The surface this binder covers is made mostly of loops, with a short stretch of helix beside them, and it displays two arginines, a leucine and a run of alanines. It belongs to a VWFA domain-containing protein from the coral Pocillopora, and the binder is a helical minibinder of 64 residues.

Target sequence: MATTSLTCCLSFSLAPPPCSTPVDLAFIIDSSGSIGRTNYKKQKNFVKEVAKTFGLSPNGSRAAMVLYSNSASVKARFGQYTDPKEFDGAVDSLPYERGLTRIDKALELTASDIFAQSRSGVPKIAMLITDGTQTAAADAKGLKEASEPLRQAGVRVLAVGVGKGVDREELRLVTESDEDVVVAADFEDLLLKLSNLTSQACRLAGKHHQKSVRSTCGLRAAGA

Starting binder sequence: GRVKETAERMPQMDDDDALDAFWDLQFYVKDNGTEEDKKLFREFLKEFSKEREAFGQIAKSLLQ

Computed backbone of the complex, before any changes:
Amino acid sequence: MATTSLTCCLSFSLAPPPCSTPVDLAFIIDSSGSIGRTNYKKQKNFVKEVAKTFGLSPNGSRAAMVLYSNSASVKARFGQYTDPKEFDGAVDSLPYERGLTRIDKALELTASDIFAQSRSGVPKIAMLITDGTQTAAADAKGLKEASEPLRQAGVRVLAVGVGKGVDREELRLVTESDEDVVVAADFEDLLLKLSNLTSQACRLAGKHHQKSVRSTCGLRAAGA
Amino acid sequence: GRVKETAERMPQMDDDDALDAFWDLQFYVKDNGTEEDKKLFREFLKEFSKEREAFGQIAKSLLQ
């Protein structure tokens, strides 16, 4: 009896539950030279782990990708890769551009080319990932201004900064609250925070927290 | 030193190798560079921006 209960609890608690409702999640992926080749690979792994936690499917959560450096480009649209294995392949194929850090261009493209055509009635999240600060340039917009089209489209931004080069106050300009800015020392630290990040993204999406997302342990009923 | 050696090798690299070498040098100067290294790197940036137009925005941004 005790052994059966422990096995049930361990099996059930090993998998984090996804959001209770489908989400459209856009990854805004840093391809700057400052991130470095090793950390760029770790960022790719992080993106795959987040997408796995949300659970991509044709009628469920969907992922899109915008890659940025000197400029921004669409690498996946919602619905393009609804099979997790194909999405992981698309992540692995992302080029390492080794350019600047034009967050402003990434935010604008995500609004105009990703979320302009997203499903109605599905919560919208943009996860901005960066290791640094917006590159100064004569044509650069302030990040509050650059993120305004996302806010107007009802997109909630979760800003994820990795390493010593990030500026938390700069990232705060693109989010609605301080709690939506997550800063980690490295990508290993960020992976340890993965459950908190997915929970935060689900809260930003709105009504996901009407249902409990905690692990539960029950006898045979937990398996149903 | 390292700045001068990299700058001398750079013109013979293709764009991918040059870009990798450039960022490796920037990391070195930022994390470990003497004031002399930083001065030499700024002079290298001026020449790099002229030599490889594809990377000109990067060099101009770092020069401010």
């Amino acid at each position: 009896m005790a052994t059966t209960s422990l096995t049930c609890c361990l099996s059930f608690s090993l998998a984090p539950p996804p959001c209770s409702t489908p989400v459209d999640l856009a990854f805004i992926i840093d391809s700057s030279g400052s991130i470095g080749r090793t950390n760029y690979k770790k960022q790719k792994n992080f993106v795959k782990e987040v997408a796995k936690t949300f659970g991509l499917s044709p009628n469920g959560s969907r992922a899109a990708m915008v890659l940025y450096s000197n400029s921004a480009s669409v690498k996946a649209r919602f619905g393009q890769y609804t099979d997790p294995k194909e999405f992981d392949g698309a992540v692995d194929s992302l080029p390492y551009e080794r350019g600047l850090t034009r967050i402003d261009k990434a935010l604008e493209l995500t609004a105009s080319d990703i979320f302009a055509q997203s499903r109605s009635g599905v919560p919208k999240i943009a996860m901005l990932i960066t290791d640094g600060t917006q590159t100064a340039a004569a044509d650069a917009k302030g990040l509050k201004e650059a993120s305004e089209p996302l806010r107007q489209a009802g997109v909630r931004v979760l800003a994820v900064g990795v390493g010593k080069g990030v500026d938390r106050e700069e990232l705060r300009l693109v989010t609605e609250s301080d709690e939506d800015v997550v800063v980690a020392a490295d990508f290993e630290d960020l992976l340890l925070k993965l459950s908190n990040l997915t929970s935060q993204a689900c809260r930003l999406a709105g009504k996901h927290h009407q249902k409990s997302v905690r692990s539960t342990c029950g006898l045979r009923a937990a398996g149903a | 030193g390292r700045v001068k050696e990299t700058a001398e090798r750079m013109p013979q690299m293709d764009d991918d190798d040059a870009l990798d070498a450039f960022w490796d040098l920037q990391f070195y100067v930022k994390d470990n560079g003497t004031e002399e290294d930083k001065k030499l790197f700024r002079e290298f940036l001026k020449e790099f921006s002229k030599e490889r137009e594809a990377f000109g925005q990067i060099a101009k941004s770092l020069l401010q």

Every structure and binding effect here was computed, not measured. At the start, the binder's second helix lay against target Gly33, Ser34, Gly36, Arg37 and Arg98, and its fourth helix against target Leu100. Each design was made from, and compared with, the best one so far, called the parent sequence.

The first design, Trp23→Asn/Ile58→Ala, altered both helices. Binder Trp23 had rested on target Gly33 and Ser34 and hydrogen-bonded to the Arg98 backbone, while Ile58 touched target Leu100. Predicted affinity fell. No reliable bound arrangement emerged, perhaps because two smaller side chains buried too little surface.

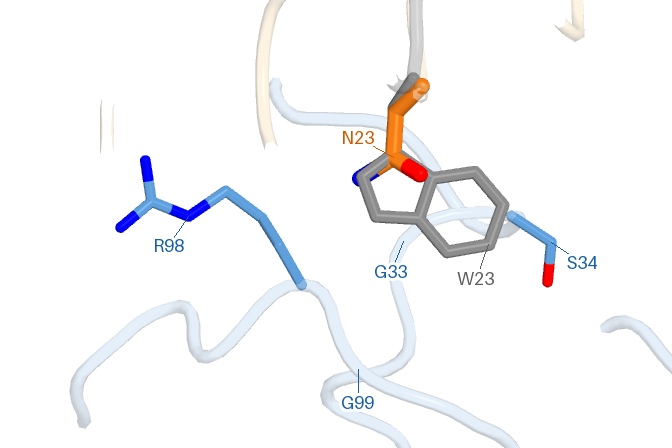
Trp23→Asn overlaid on the parent's pose near target Gly33, Ser34 and Arg98, with the old side chain gray, the new one orange and target residues blue. Dashes in these pictures mark polar contacts in a single prediction; the description keeps to bonds found in a majority of the models.

Asp16→Leu/Leu19→Phe changed two partners of target Arg98: Asp16 had supplied a salt bridge and a backbone hydrogen bond, and Leu19 had packed against it. The pair was predicted to impair binding. The binder's placement was uncertain, but leucine cannot pair with a positive charge, which may have contributed.

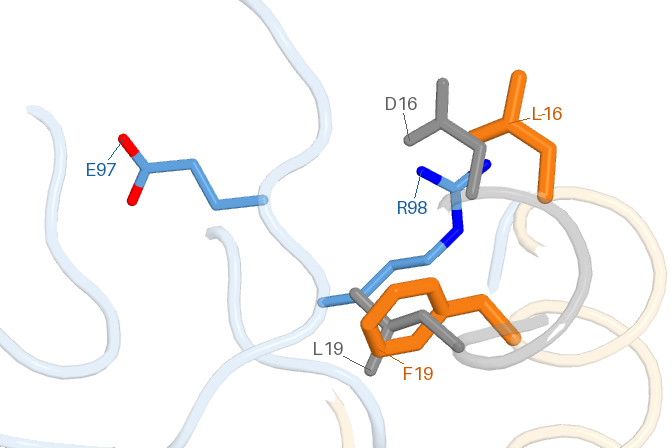
Asp16→Leu/Leu19→Phe beside target Glu97 and Arg98.

In Leu19→Glu/Gln57→Met, the original residues had touched target Arg98 and Leu100, respectively. The predicted effect was negative. Without a dependable model of the complex, neither replacement could be blamed.

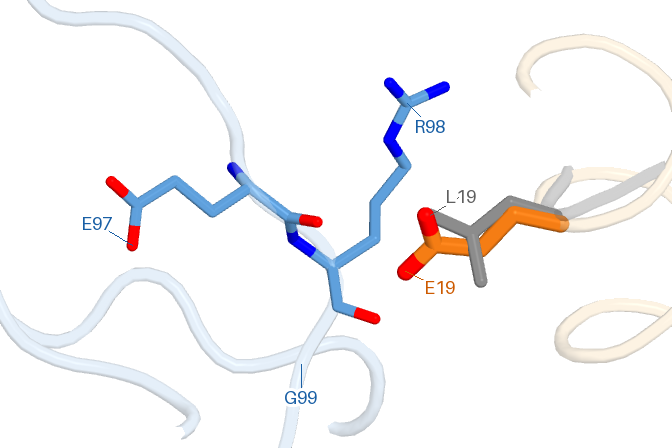
Leu19→Glu overlaid on the parent's pose near target Glu97, Arg98 and Gly99.

Glu43→Asp/Gln57→Glu combined a third-helix position lacking steady target contact with the glutamine on target Leu100. Predicted affinity rose sharply, and this became the parent sequence. Glu57 now lay against target Asn70, while Asp43 stayed out of contact. Binder Asp16 and Asp20 gained packing on target Arg98, and binder Phe27 left target Gly36. The binder may have settled more favorably, though the two replacements were not tested separately.

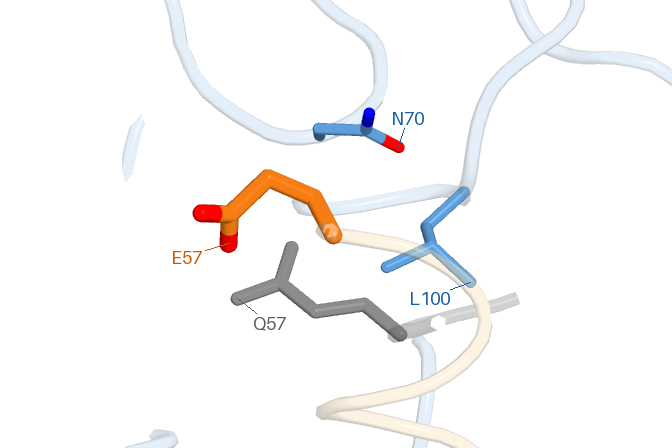
Gln57→Glu with target Asn70 and Leu100.

Asp20→Gln/Ile58→Ala removed an aspartate that bridged target Arg37 and Arg98 and shortened a side chain on target Leu100. This design was predicted to bind far worse. It could not be positioned reliably, plausibly because charge pairing and nonpolar contact were reduced together.

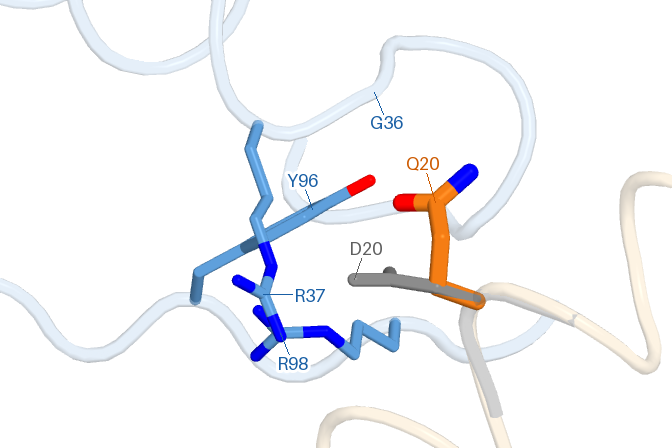
Asp20→Gln overlaid on the parent's pose near target Arg37, Tyr96 and Arg98.

Ala7→Thr/Arg9→Ala/Asp24→Glu/Phe41→Leu involved four residues in the first three helices, none in steady contact with the target. The set was predicted to be helpful and was carried forward. The new residues made no steady contacts either, so the interface did not explain the gain.

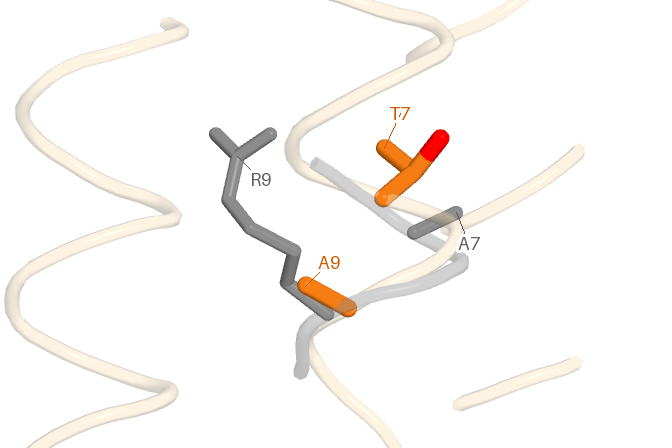
Ala7→Thr/Arg9→Ala, with no target residue near enough to draw.

In Asp31→Glu/Ser61→Ala, only the serine had met the target, touching Leu100 and hydrogen-bonding to the Ala136 backbone. The design was predicted to improve binding and became the parent sequence. Ala61 kept the leucine contact, binder Gln64 took over the hydrogen bond, and binder Phe27 left target Ser34. A small nonpolar residue probably suited this spot, although Glu31, still out of contact, may have contributed.

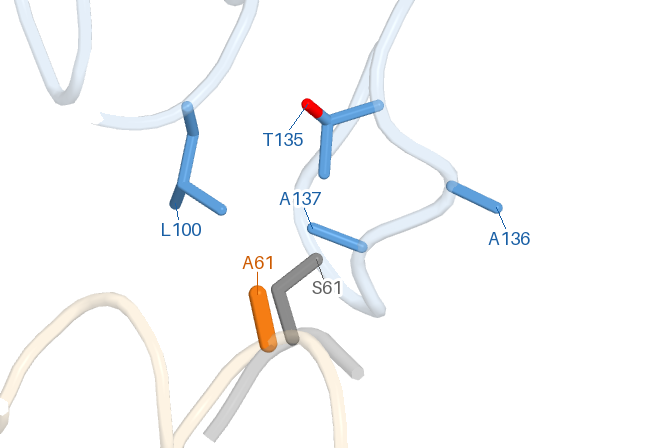
Ser61→Ala with target Leu100, Thr135, Ala136 and Ala137.

Asp20→Glu/Glu57→Tyr lengthened the acid between the target arginines and replaced the one on target Asn70. Predicted affinity fell steeply. Glu20 kept both salt bridges and Tyr57 still touched Asn70, but binder Asp16 lost its packing and backbone hydrogen bond with target Arg98, and binder Asp17 lost a salt bridge to target Arg37. Conserving a charge may not conserve the geometry its neighbors need.

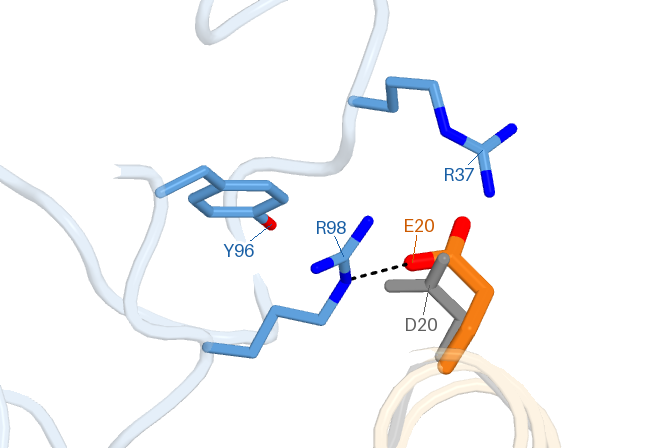
Asp20→Glu with target Arg37, Tyr96 and Arg98.

Next came Ala54→Ser/Lys60→Ile/Ala61→Glu/Gln64→Arg. The first two positions had no steady contacts, Ala61 touched target Leu100, and Gln64 lay on target Ala137 while hydrogen-bonding to the backbones of Ala136 and Ala138. The combination was predicted to be harmful. Glu61 added contact with Ala137 but sat near target Asp139, and Arg64 merely rested on Ala138. Charge repulsion and lost hydrogen bonds probably outweighed the added packing.

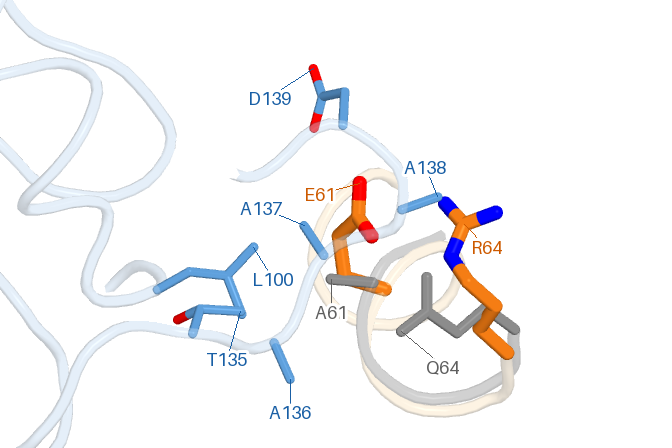
Ala61→Glu/Gln64→Arg with target Leu100 and the stretch from Thr135 to Asp139.

Asp16→Asn/Asp17→Glu/Asp20→Gln/Ala61→Thr altered all three acids paired with the target arginines, plus the alanine on target Leu100. The predicted effect was strongly negative. Asn16 still hydrogen-bonded to target Arg98, but Gln20 only grazed it and Glu17 had no steady partner. Thr61 reached target Ala137, while binder Gln64 lost part of its hold on that loop. The vanished salt bridges were the likeliest cause.

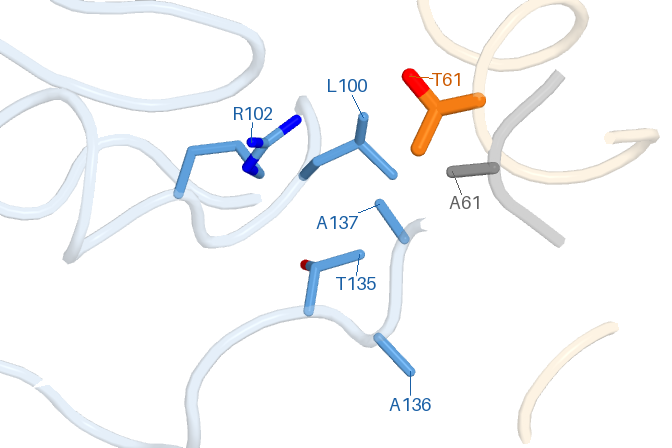
Ala61→Thr with target Leu100, Ala136 and Ala137.

Asp16→Glu/Trp23→Thr/Glu57→Asn/Gln64→Ile spanned the interface. Trp23 by now covered target Gly33, Gly99 and Leu100, and the others met target Arg98, Asn70 and the alanine loop. The design was predicted to impair binding severely. No trustworthy complex resulted, so loss of the large indole ring was only one possible reason.

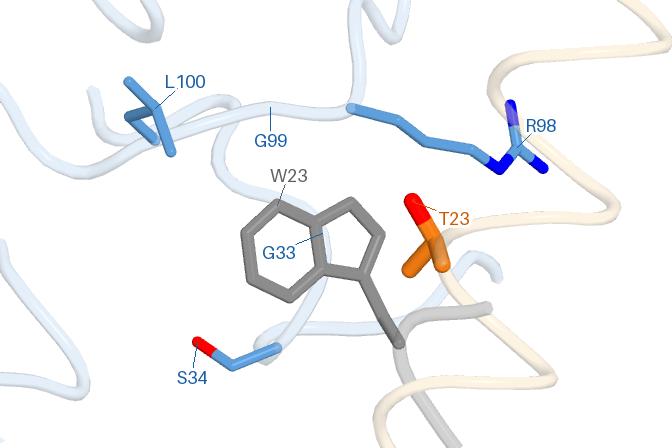
Trp23→Thr with target Gly33, Arg98, Gly99 and Leu100.

Asp20→Ser/Leu62→Met changed the aspartate bridging both target arginines and a leucine with no steady contact. Predicted affinity fell a long way. Ser20 made just a hydrogen bond to target Arg98, and Met62 stayed off the target, which pointed to the two lost salt bridges.

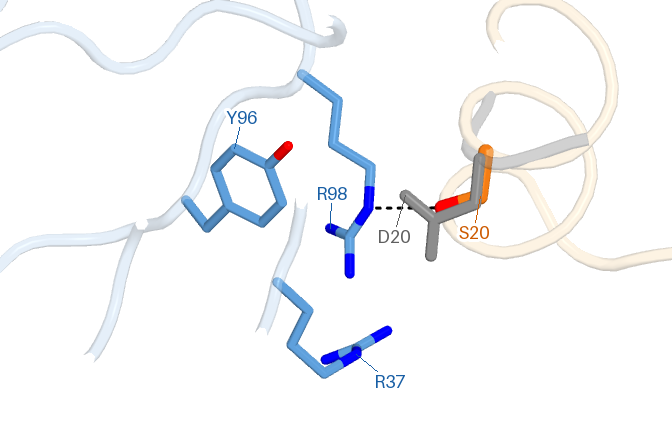
Asp20→Ser with target Arg37, Tyr96 and Arg98.

Leu19→Ile/Lys60→Ile/Ala61→Glu/Gln64→Arg repeated three earlier replacements, affecting contacts with target Leu100 and the alanine loop, and also changed the leucine on target Arg98. It was predicted to bind much worse. Its placement was unresolved, though isoleucine's branching near the backbone may have added a poor fit to the earlier problems.

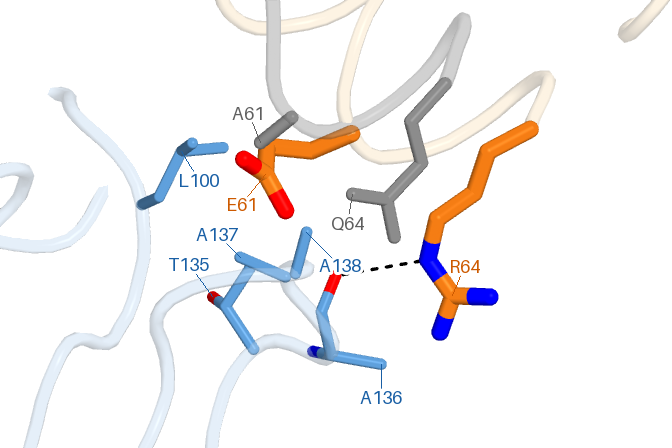
Ala61→Glu/Gln64→Arg with target Leu100 and the stretch from Thr135 to Ala138.

In Asp16→Gly/Glu57→Tyr/Leu62→Met/Gln64→Asn, the aspartate had engaged target Arg98, the glutamate Asn70, and the glutamine the alanine loop. These replacements were predicted to be very harmful. Tyr57 still met Asn70, but Gly16 kept only the backbone hydrogen bond, and neither Met62 nor Asn64 held a contact. Glycine offers no charge, and asparagine was perhaps too short to reach the loop.

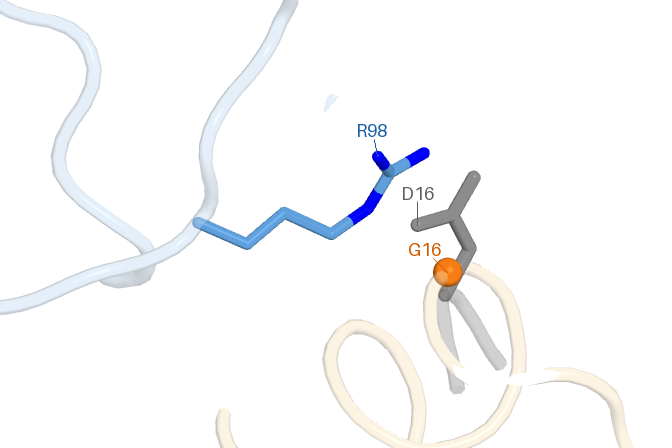
Asp16→Gly beside target Arg98.

Ile58→Met/Gln64→Met replaced a residue on target Leu100 and the one bonded to the backbones of target Ala136 and Ala138. Predicted affinity fell. Met58 retained the leucine contact and Met64 lay on target Ala137 and Ala138, suggesting that packing did not make up for the hydrogen bonds.

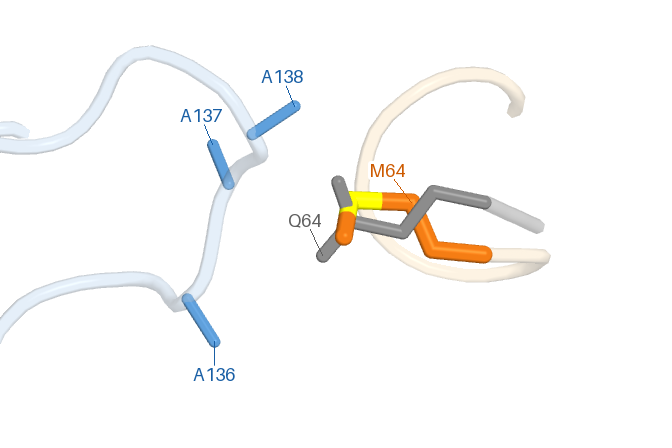
Gln64→Met with target Ala136, Ala137 and Ala138.

Asp20→Leu/Ala61→Ser exchanged the acid between the target arginines and restored the serine beside target Leu100. The predicted effect was heavily negative. No convincing arrangement was found, probably in part because leucine cannot balance two positive charges.

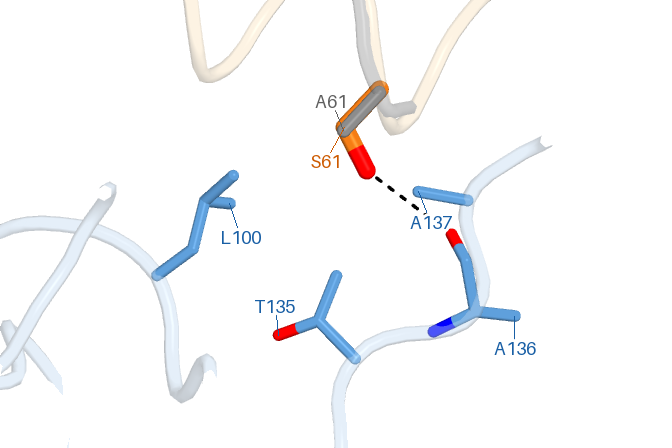
Ala61→Ser with target Leu100, Thr135, Ala136 and Ala137.

Ala61→Tyr/Gln64→Phe put aromatic rings at positions that had met target Leu100 and the alanine loop. The design was predicted to bind worse. Tyr61 touched target Leu100 and Ala137, but Phe64 had no steady contact, so the missing glutamine hydrogen bonds were again a plausible cause.

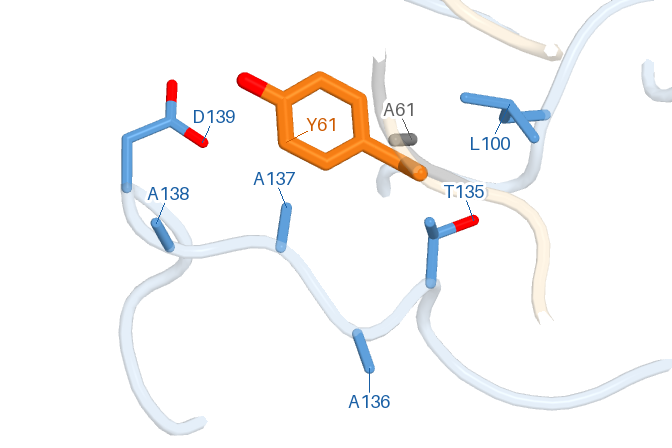
Ala61→Tyr with target Leu100 and the stretch from Thr135 to Asp139.

The best design overall was the parent sequence carrying Ala7→Thr/Arg9→Ala/Asp24→Glu/Asp31→Glu/Phe41→Leu/Glu43→Asp/Gln57→Glu/Ser61→Ala. It was predicted to bind far better than the start, with a confidently modelled interface.

Final binder sequence: GRVKETTEAMPQMDDDDALDAFWELQFYVKENGTEEDKKLLRDFLKEFSKEREAFGEIAKALLQ

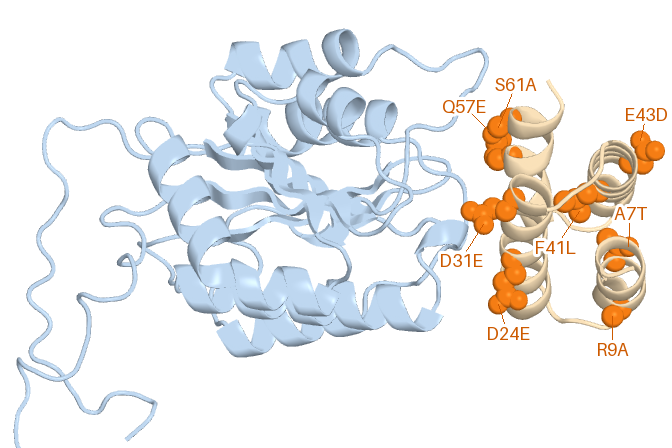
The final complex, with the target pale blue, the binder pale orange and side chains that differ from the start as orange spheres.

The predictions favored a binder that meets target Arg37 and Arg98 with aspartates at positions 16, 17 and 20. Every design that replaced Asp20 fared far worse, even with glutamate, although each carried other changes too. Beside these acids, the preferred residues were Leu19 against target Arg98 and the broad ring of Trp23 over target Gly33, Gly99 and Leu100.

Toward the binder's other end, the predictions favored Glu57 at target Asn70, nonpolar Ile58 and small Ala61 on target Leu100, and Gln64 hydrogen-bonding to the backbone of the alanine loop. They argued against neutralizing the aspartates, shrinking Trp23 or Ile58, placing an acid at position 61 near target Asp139, and trading the hydrogen bonds of Gln64 for hydrophobic bulk.